# Nanobody recognition of a Prevotella DUF3127 protein

The target is a DUF3127 domain-containing protein from Prevotella: MNNIFKITGLGEIRQYTNQKGITSHCRDIQLQQLGGKFADRFTSTLFDAEAERELEVGALVAAQLYFYTTEYNDKVFQNVSISEIQTIN

The starting nanobody, numbered sequentially along its chain: QVKLEESGGGLVQAGGSLRLSCAASGSIYGFLDMGWFRQAPGKEREFVADILIISGNTYYADSVKGRFTIYRDNYKNTVYLQMNSLKPEDTAVYYCNAEYFGVPPPYWGQGTQVTVSS

The predicted pose of the binder on its target:
């Protein structure tokens, strides 16, 4: 999904370590499509250089979302990744 | 369920080159990273290289820095390992690996044999 969103939530920039021992940065983000309070909302995580971008709650962004599922202990989880994000002036 | 399939292994003379491929059965854009491990007979599986899928940042074991290059094809769900200046000590089964953020265990391919003769 490639669309325009409003940032409705941002977490702190924090470190993560992958299963190979490589450390980088991430930041939780919440997005809402335009169209009022009932417009679709998404929660995801920004990684690496994207986590360190200057972003603010209330800002508009162009973002590319990728939807996928994972399975763990016979449960299926719906996930959203952000492959690209840019602020709109 | 996404599956990983390695290819490109074989027999090569010392100083030669090989390119390994790891093809995913689905999109790789959900993965946090993809990479390569190797295991020689009688040894523990060891890290070779990793690429963070979104940023493109790459990481290498000291023993392969400057000789191996990991990269992703923007048009395919495939990660490559270009191996140059190969040495007999690079002989191993090479395994592709991928992980989702916060989701154990990681995914593994079946492995591809690389044999470097003098």
């Amino acid at each position: 999904m490639n669309n325009i969103f409003k940032i409705t939530g941002l977490g702190e920039i924090r470190q993560y370590t992958n299963q190979k021992g490589i450390t980088s940065h991430c930041r939780d983000i919440q997005l809402q499509q335009l169209g009022g309070k009932f417009a679709d909302r998404f929660t995801s995580t920004l990684f690496d250089a994207e986590a360190e971008r200057e972003l603010e709650v209330g800002a508009l962004v162009a973002a590319q979302l990728y939807f996928y599922t994972t399975e763990y202990n016979d449960k299926v989880f719906q996930n959203v990744s952000i492959s690209e994000i840019q602020t709109i002036n | 369920q996404v599956k990983l399939e390695e290819s490109g292994g074989g027999l090569v003379q010392a100083g030669g080159s090989l390119r390994l491929s790891c093809a995913a059965s689905g999109s790789i854009y959900g993965f946090l990273d993809m990479g390569w491990f190797r295991q020689a007979p009688g040894k523990e599986r060891e890290f070779v290289a990793d690429i963070l899928i979104i940023s493109g940042n790459t990481y290498y074991a000291d023993s392969v820095k400057g000789r191996f290059t990991i990269y992703r094809d923007n048009y395919k769900n495939t990660v490559y390992l270009q191996m140059n200046s190969l040495k007999p000590e690079d002989t191993a089964v090479y395994y592709c690996n991928a992980e989702y953020f916060g989701v154990p265990p990681p995914y593994w391919g079946q492995g591809t044999q690389v044999t470097v003769s003098s």

All structures and binding outcomes here come from computation, not experiment.

## CDR1 and the target's aromatic residues

Y29→L + L32→F is predicted to improve binding. Binder L29 keeps the tyrosine's packing against target Y66 and its backbone hydrogen bond to target S81. F32 still meets target Y16 and F47 but also reaches N18 and S24, suggesting that a broad ring covers this surface better. The pair becomes the running best.

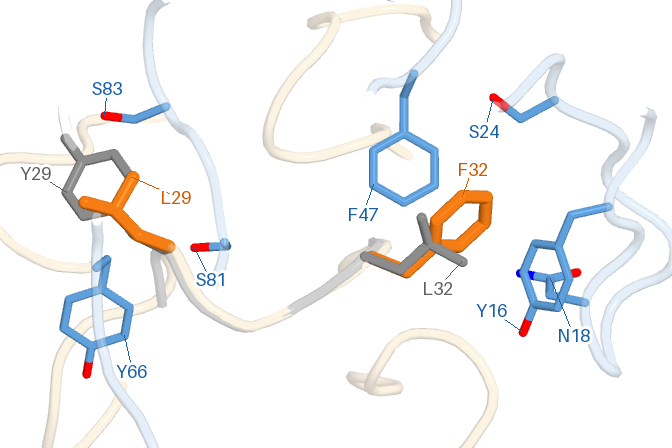
Y29→L + L32→F beside target Y16, F47 and Y66, with old side chains gray, new ones orange and target residues blue. Only one of the repeated predictions is pictured each time, with dashes for its possible hydrogen bonds; the text goes by what most predictions agree on, which may be fewer bonds.

With G30→S + Y100→R, predicted binding is sharply reduced, and the model cannot place the nanobody reliably. In the running best, G30 hydrogen-bonds through its backbone to target Y68, while Y100 lies against target Y68 and T70. Arginine may be a poor substitute for that ring.

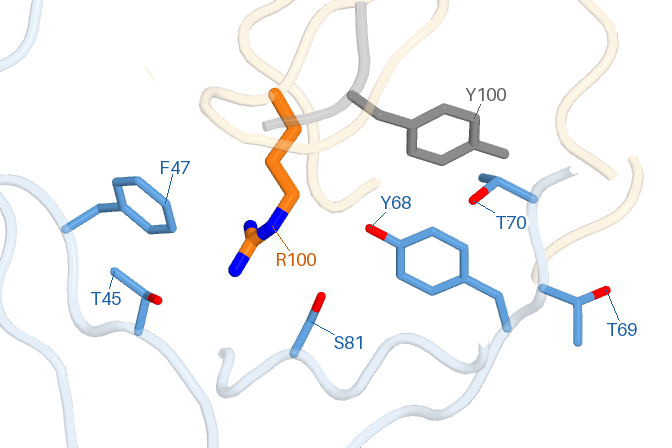
Y100→R near target Y68 and T70.

The variant F32→M + N57→S + Y100→S is much less likely to bind, by the model. It removes two interface rings and shortens the CDR2 side chain that hydrogen-bonds to target D48. No dependable structure emerges to separate these effects.

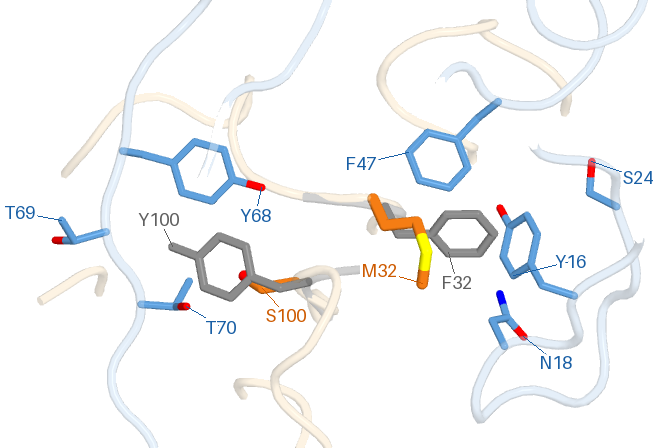
F32→M + Y100→S near target Y16, F47 and Y68.

For S27→F + F101→L, the predicted effect is strongly negative, and the binding geometry is uncertain. Phenylalanine may crowd the spot where serine touches target Y66, while leucine may cover target Y16, T45 and F47 less fully than the CDR3 ring does.

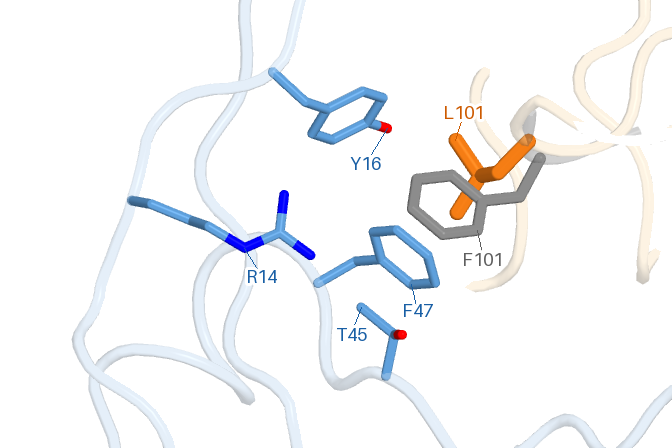
F101→L near target Y16, T45 and F47.

## Around the target's 18–24 segment

L52→D + Y59→W + N97→G is predicted to impair binding severely, leaving no trustworthy complex. Aspartate puts a negative charge near target D48, tryptophan enlarges the ring resting on target I22, and glycine gives up a hydrogen bond to target K20. Any of these could contribute.

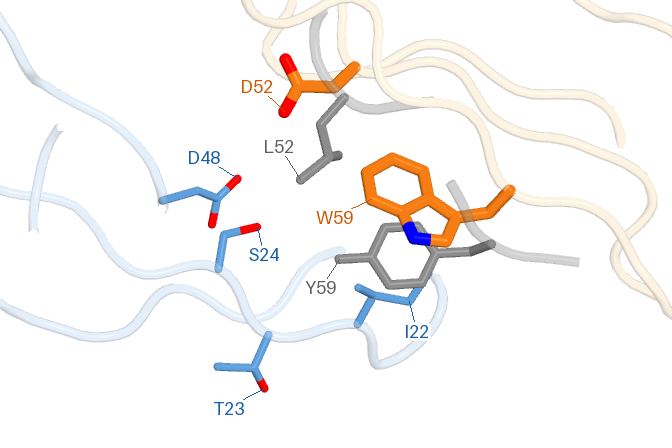
L52→D + Y59→W near target I22 and D48.

E99→T + G102→L + P106→I makes the nanobody much more likely to bind, by the model. In CDR3, T99 trades glutamate's contacts with target Q19 for a hydrogen bond to N18 and packing against K20. L102 keeps the backbone bond to target Y16 and adds a side chain against its ring. I106 rests on target Q19 and K20, where proline only grazes Q19. Added nonpolar contact plausibly helps, though no replacement is tested alone. All three enter the running best.

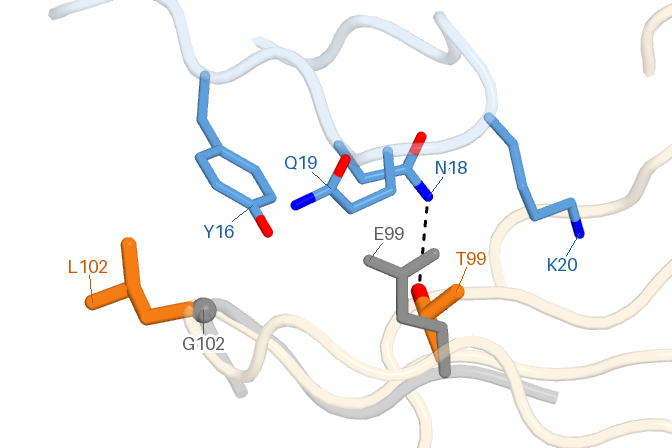
E99→T + G102→L beside target Y16, N18, Q19 and K20.

Predicted binding is greatly reduced by F32→I + L52→N. Of the ring's target partners, I32 keeps only F47, and polar N52 loses leucine's packing on target I22. The hydrogen bonds from binder Y59 to target T23 and binder T99 to target N18 also vanish, suggesting a wider loosening.

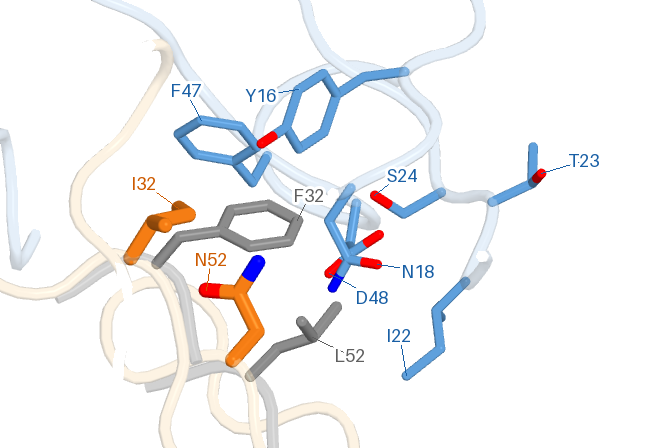
F32→I + L52→N near target Y16, I22 and F47.

G35→Y + P104→V has a large negative predicted effect, with no convincing placement. Binder G35 sits at the edge of target K20, where a tyrosine may not fit. Valine also replaces a proline that lies against target Y72 and may stiffen CDR3.

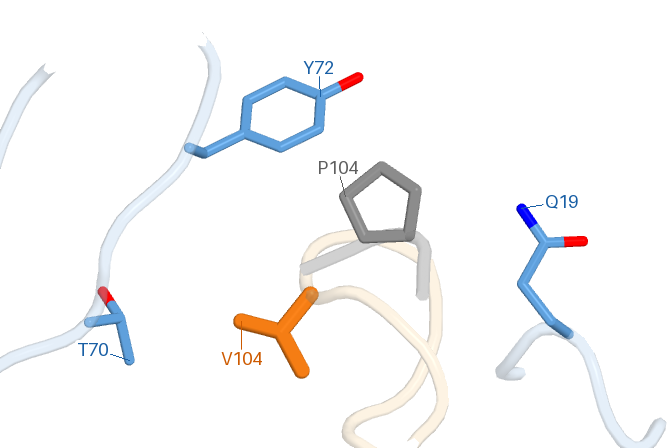
P104→V laid onto the running best's pose, near target T70 and Y72.

## The CDR1 and CDR3 packing surface

F101→D + L102→I is far less likely to bind, by the model, and its orientation is unresolved. Binder F101 now covers target Y16, C26, T45 and F47, a largely nonpolar patch where burying a carboxylate should be costly. Isoleucine also reshapes the side chain that meets target Y16.

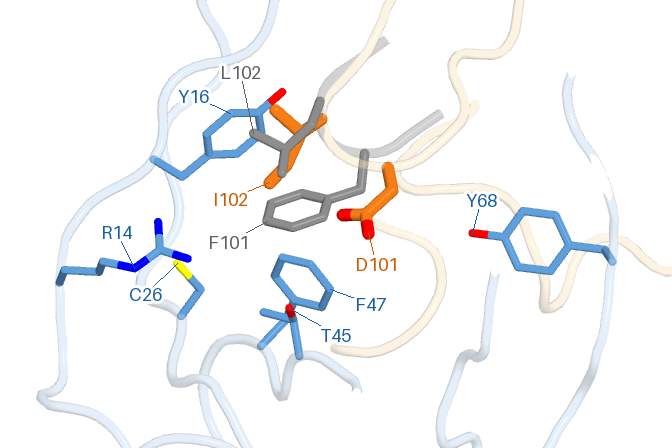
F101→D + L102→I near target Y16, C26, T45 and F47.

For F32→L + V103→L + I106→M, predicted binding is reduced. L103 adds target Y72 to its contact with T70, but L32 loses target N18 and S24, and M106 loses target K20. The shrinking footprint at binder position 32 again fits a preference for phenylalanine.

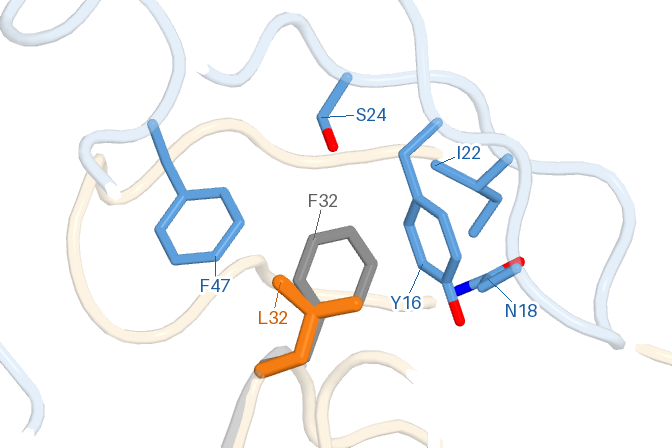
F32→L near target Y16, N18, S24 and F47.

G30→I + D50→E + S55→N is predicted to impair binding greatly, and no reliable arrangement is found. Each replacement enlarges a residue that makes a polar contact: G30 with target Y68, D50 with target K20, and S55 with target D48. Glutamate preserves the charge, but its extra length may misalign the salt bridge.

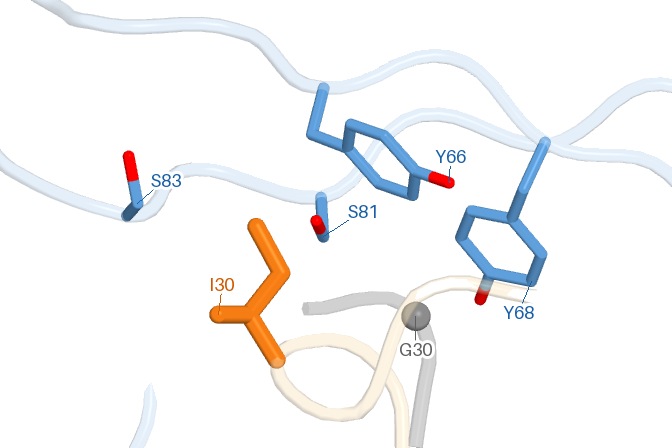
G30→I laid onto the running best's pose, near target Y66 and Y68.

The predicted effect of L29→I + F32→I + D33→T is also strongly negative, with the complex left undefined. Besides losing the ring at 32, the binder loses the charge of D33, which forms a salt bridge with target K20 and hydrogen-bonds to target N18. Three β-branched residues might also distort CDR1.

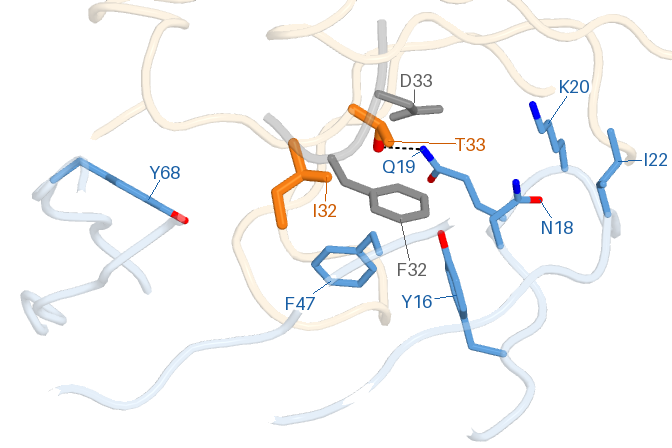
F32→I + D33→T near target Y16, N18, K20 and F47.

## CDR2 and its neighbouring loops

L52→Q + N57→G is less likely to bind, by the model. Q52 stays against target I22 and gains hydrogen bonds to target S24 and the T23 backbone, while G57 loses the bond to target D48. The new bonds apparently do not repay that loss, or the cost of taking glutamine out of water.

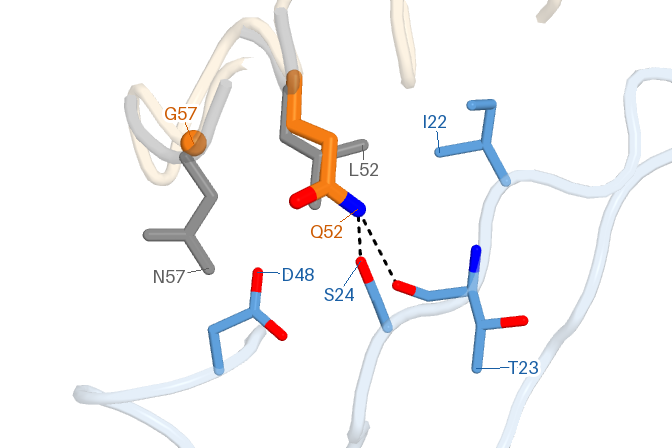
L52→Q + N57→G near target I22, T23, S24 and D48.

Predicted binding is heavily reduced with D50→E + L52→A + Y100→K, which yields no credible binding geometry. The variant lengthens a partner of target K20, trims the side chain on target I22, and removes the ring from target Y68 and T70. Their separate costs are unknown.

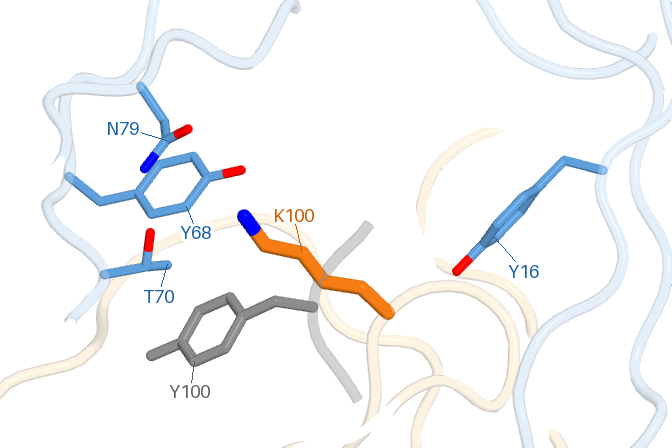
Y100→K laid onto the running best's pose, near target Y68 and T70.

F32→G + Y59→F + L102→I is predicted to impair binding substantially. I102 and F59 still touch target Y16 and I22 respectively, but lose their hydrogen bonds to the target. G32 abandons all the ring's packing, and CDR1's backbone bonds to target S81 and Y68 disappear, so F32 may help position the loop.

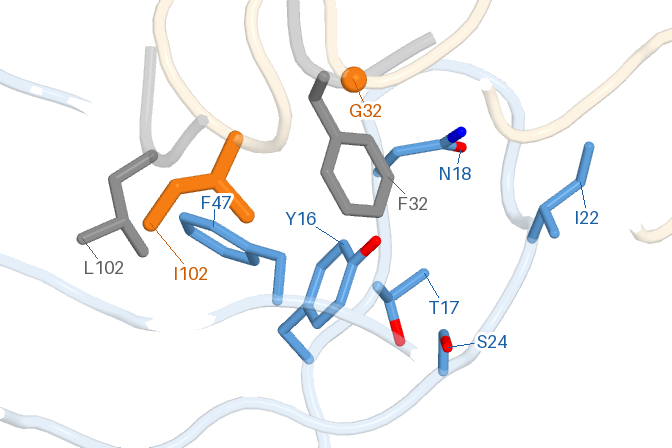
F32→G + L102→I near target Y16, N18, S24 and F47.

## From target Y66 and Y68 across to Y16

L29→Y + Y100→E has a negative predicted effect. Restoring Y29 leaves that position's contacts unchanged, so they explain little. E100 keeps target T70 but loses Y68, as does binder G30, suggesting that the ring at 100 supports this part of the interface.

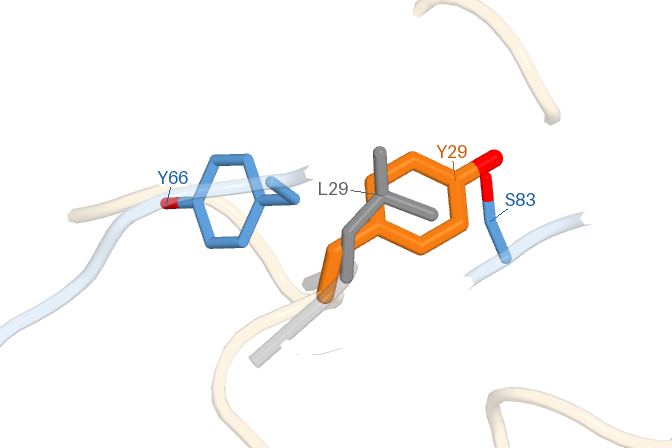
L29→Y near target Y66 and S83.

With G30→S + D33→S + I54→L, predicted binding is reduced. S30 touches target Y68 without the backbone bond, S33 hydrogen-bonds to target N18 and K20 but cannot form a salt bridge, and L54 shifts from target S83 to F47 and S81. Serine at 30 still permits a defined complex here, hinting that arginine contributes to the earlier G30→S + Y100→R result.

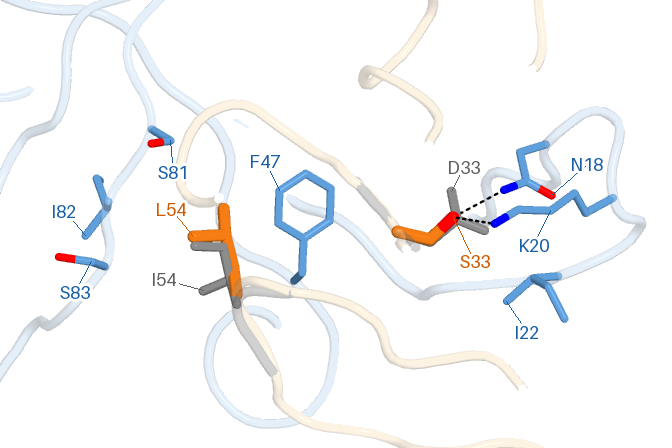
D33→S + I54→L near target N18, K20, F47 and S83.

F101→Y + L102→N is much less likely to bind, by the model. Y101 gains a hydrogen bond to target R14 but loses C26. N102 retains the backbone bond to target Y16 without packing on its ring. Nonpolar coverage seems to matter more here than an added polar contact.

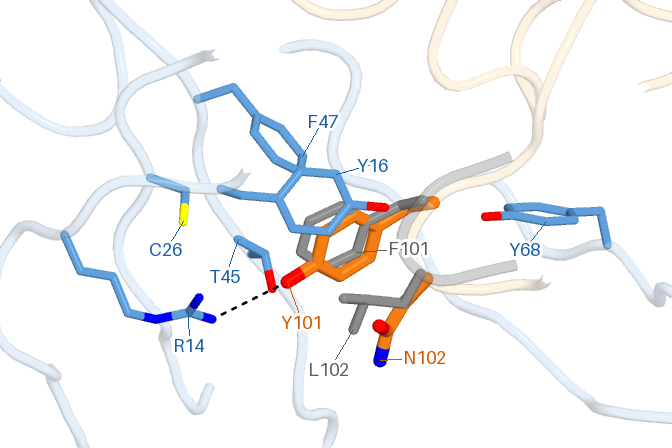
F101→Y + L102→N near target R14, Y16 and C26.

## The assembled interface

The best design carries Y29→L + L32→F + E99→T + G102→L + P106→I, and its predicted binding is greatly improved over the start, with a confidently modelled interface: QVKLEESGGGLVQAGGSLRLSCAASGSILGFFDMGWFRQAPGKEREFVADILIISGNTYYADSVKGRFTIYRDNYKNTVYLQMNSLKPEDTAVYYCNATYFLVPPIYWGQGTQVTVSS

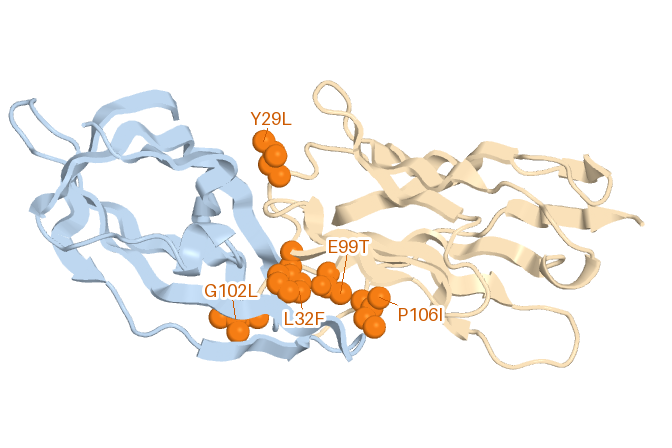
The final complex, with the target pale blue, the binder pale orange and side chains that differ from the start as orange spheres.

Because every variant combines replacements, individual preferences are inferences. The predictions favor nonpolar coverage around target Y16 and F47, supplied by phenylalanines at binder 32 and 101 and leucine at 102. They also favor a ring at binder 100 against target Y68 and T70, with L29 and G30 making backbone bonds to target S81 and Y68.

Around target N18 and K20, the favored binder residues are short acids at 33 and 50, polar N97 and T99, and isoleucine at 106. In CDR2, L52 and Y59 cover target I22, while S55 and N57 hydrogen-bond to target D48.

The predictions argue against shrinking the aromatic side chains, placing charged or polar groups on the nonpolar patches, enlarging binder G30 or G35, and giving up established contacts for extra hydrogen bonds.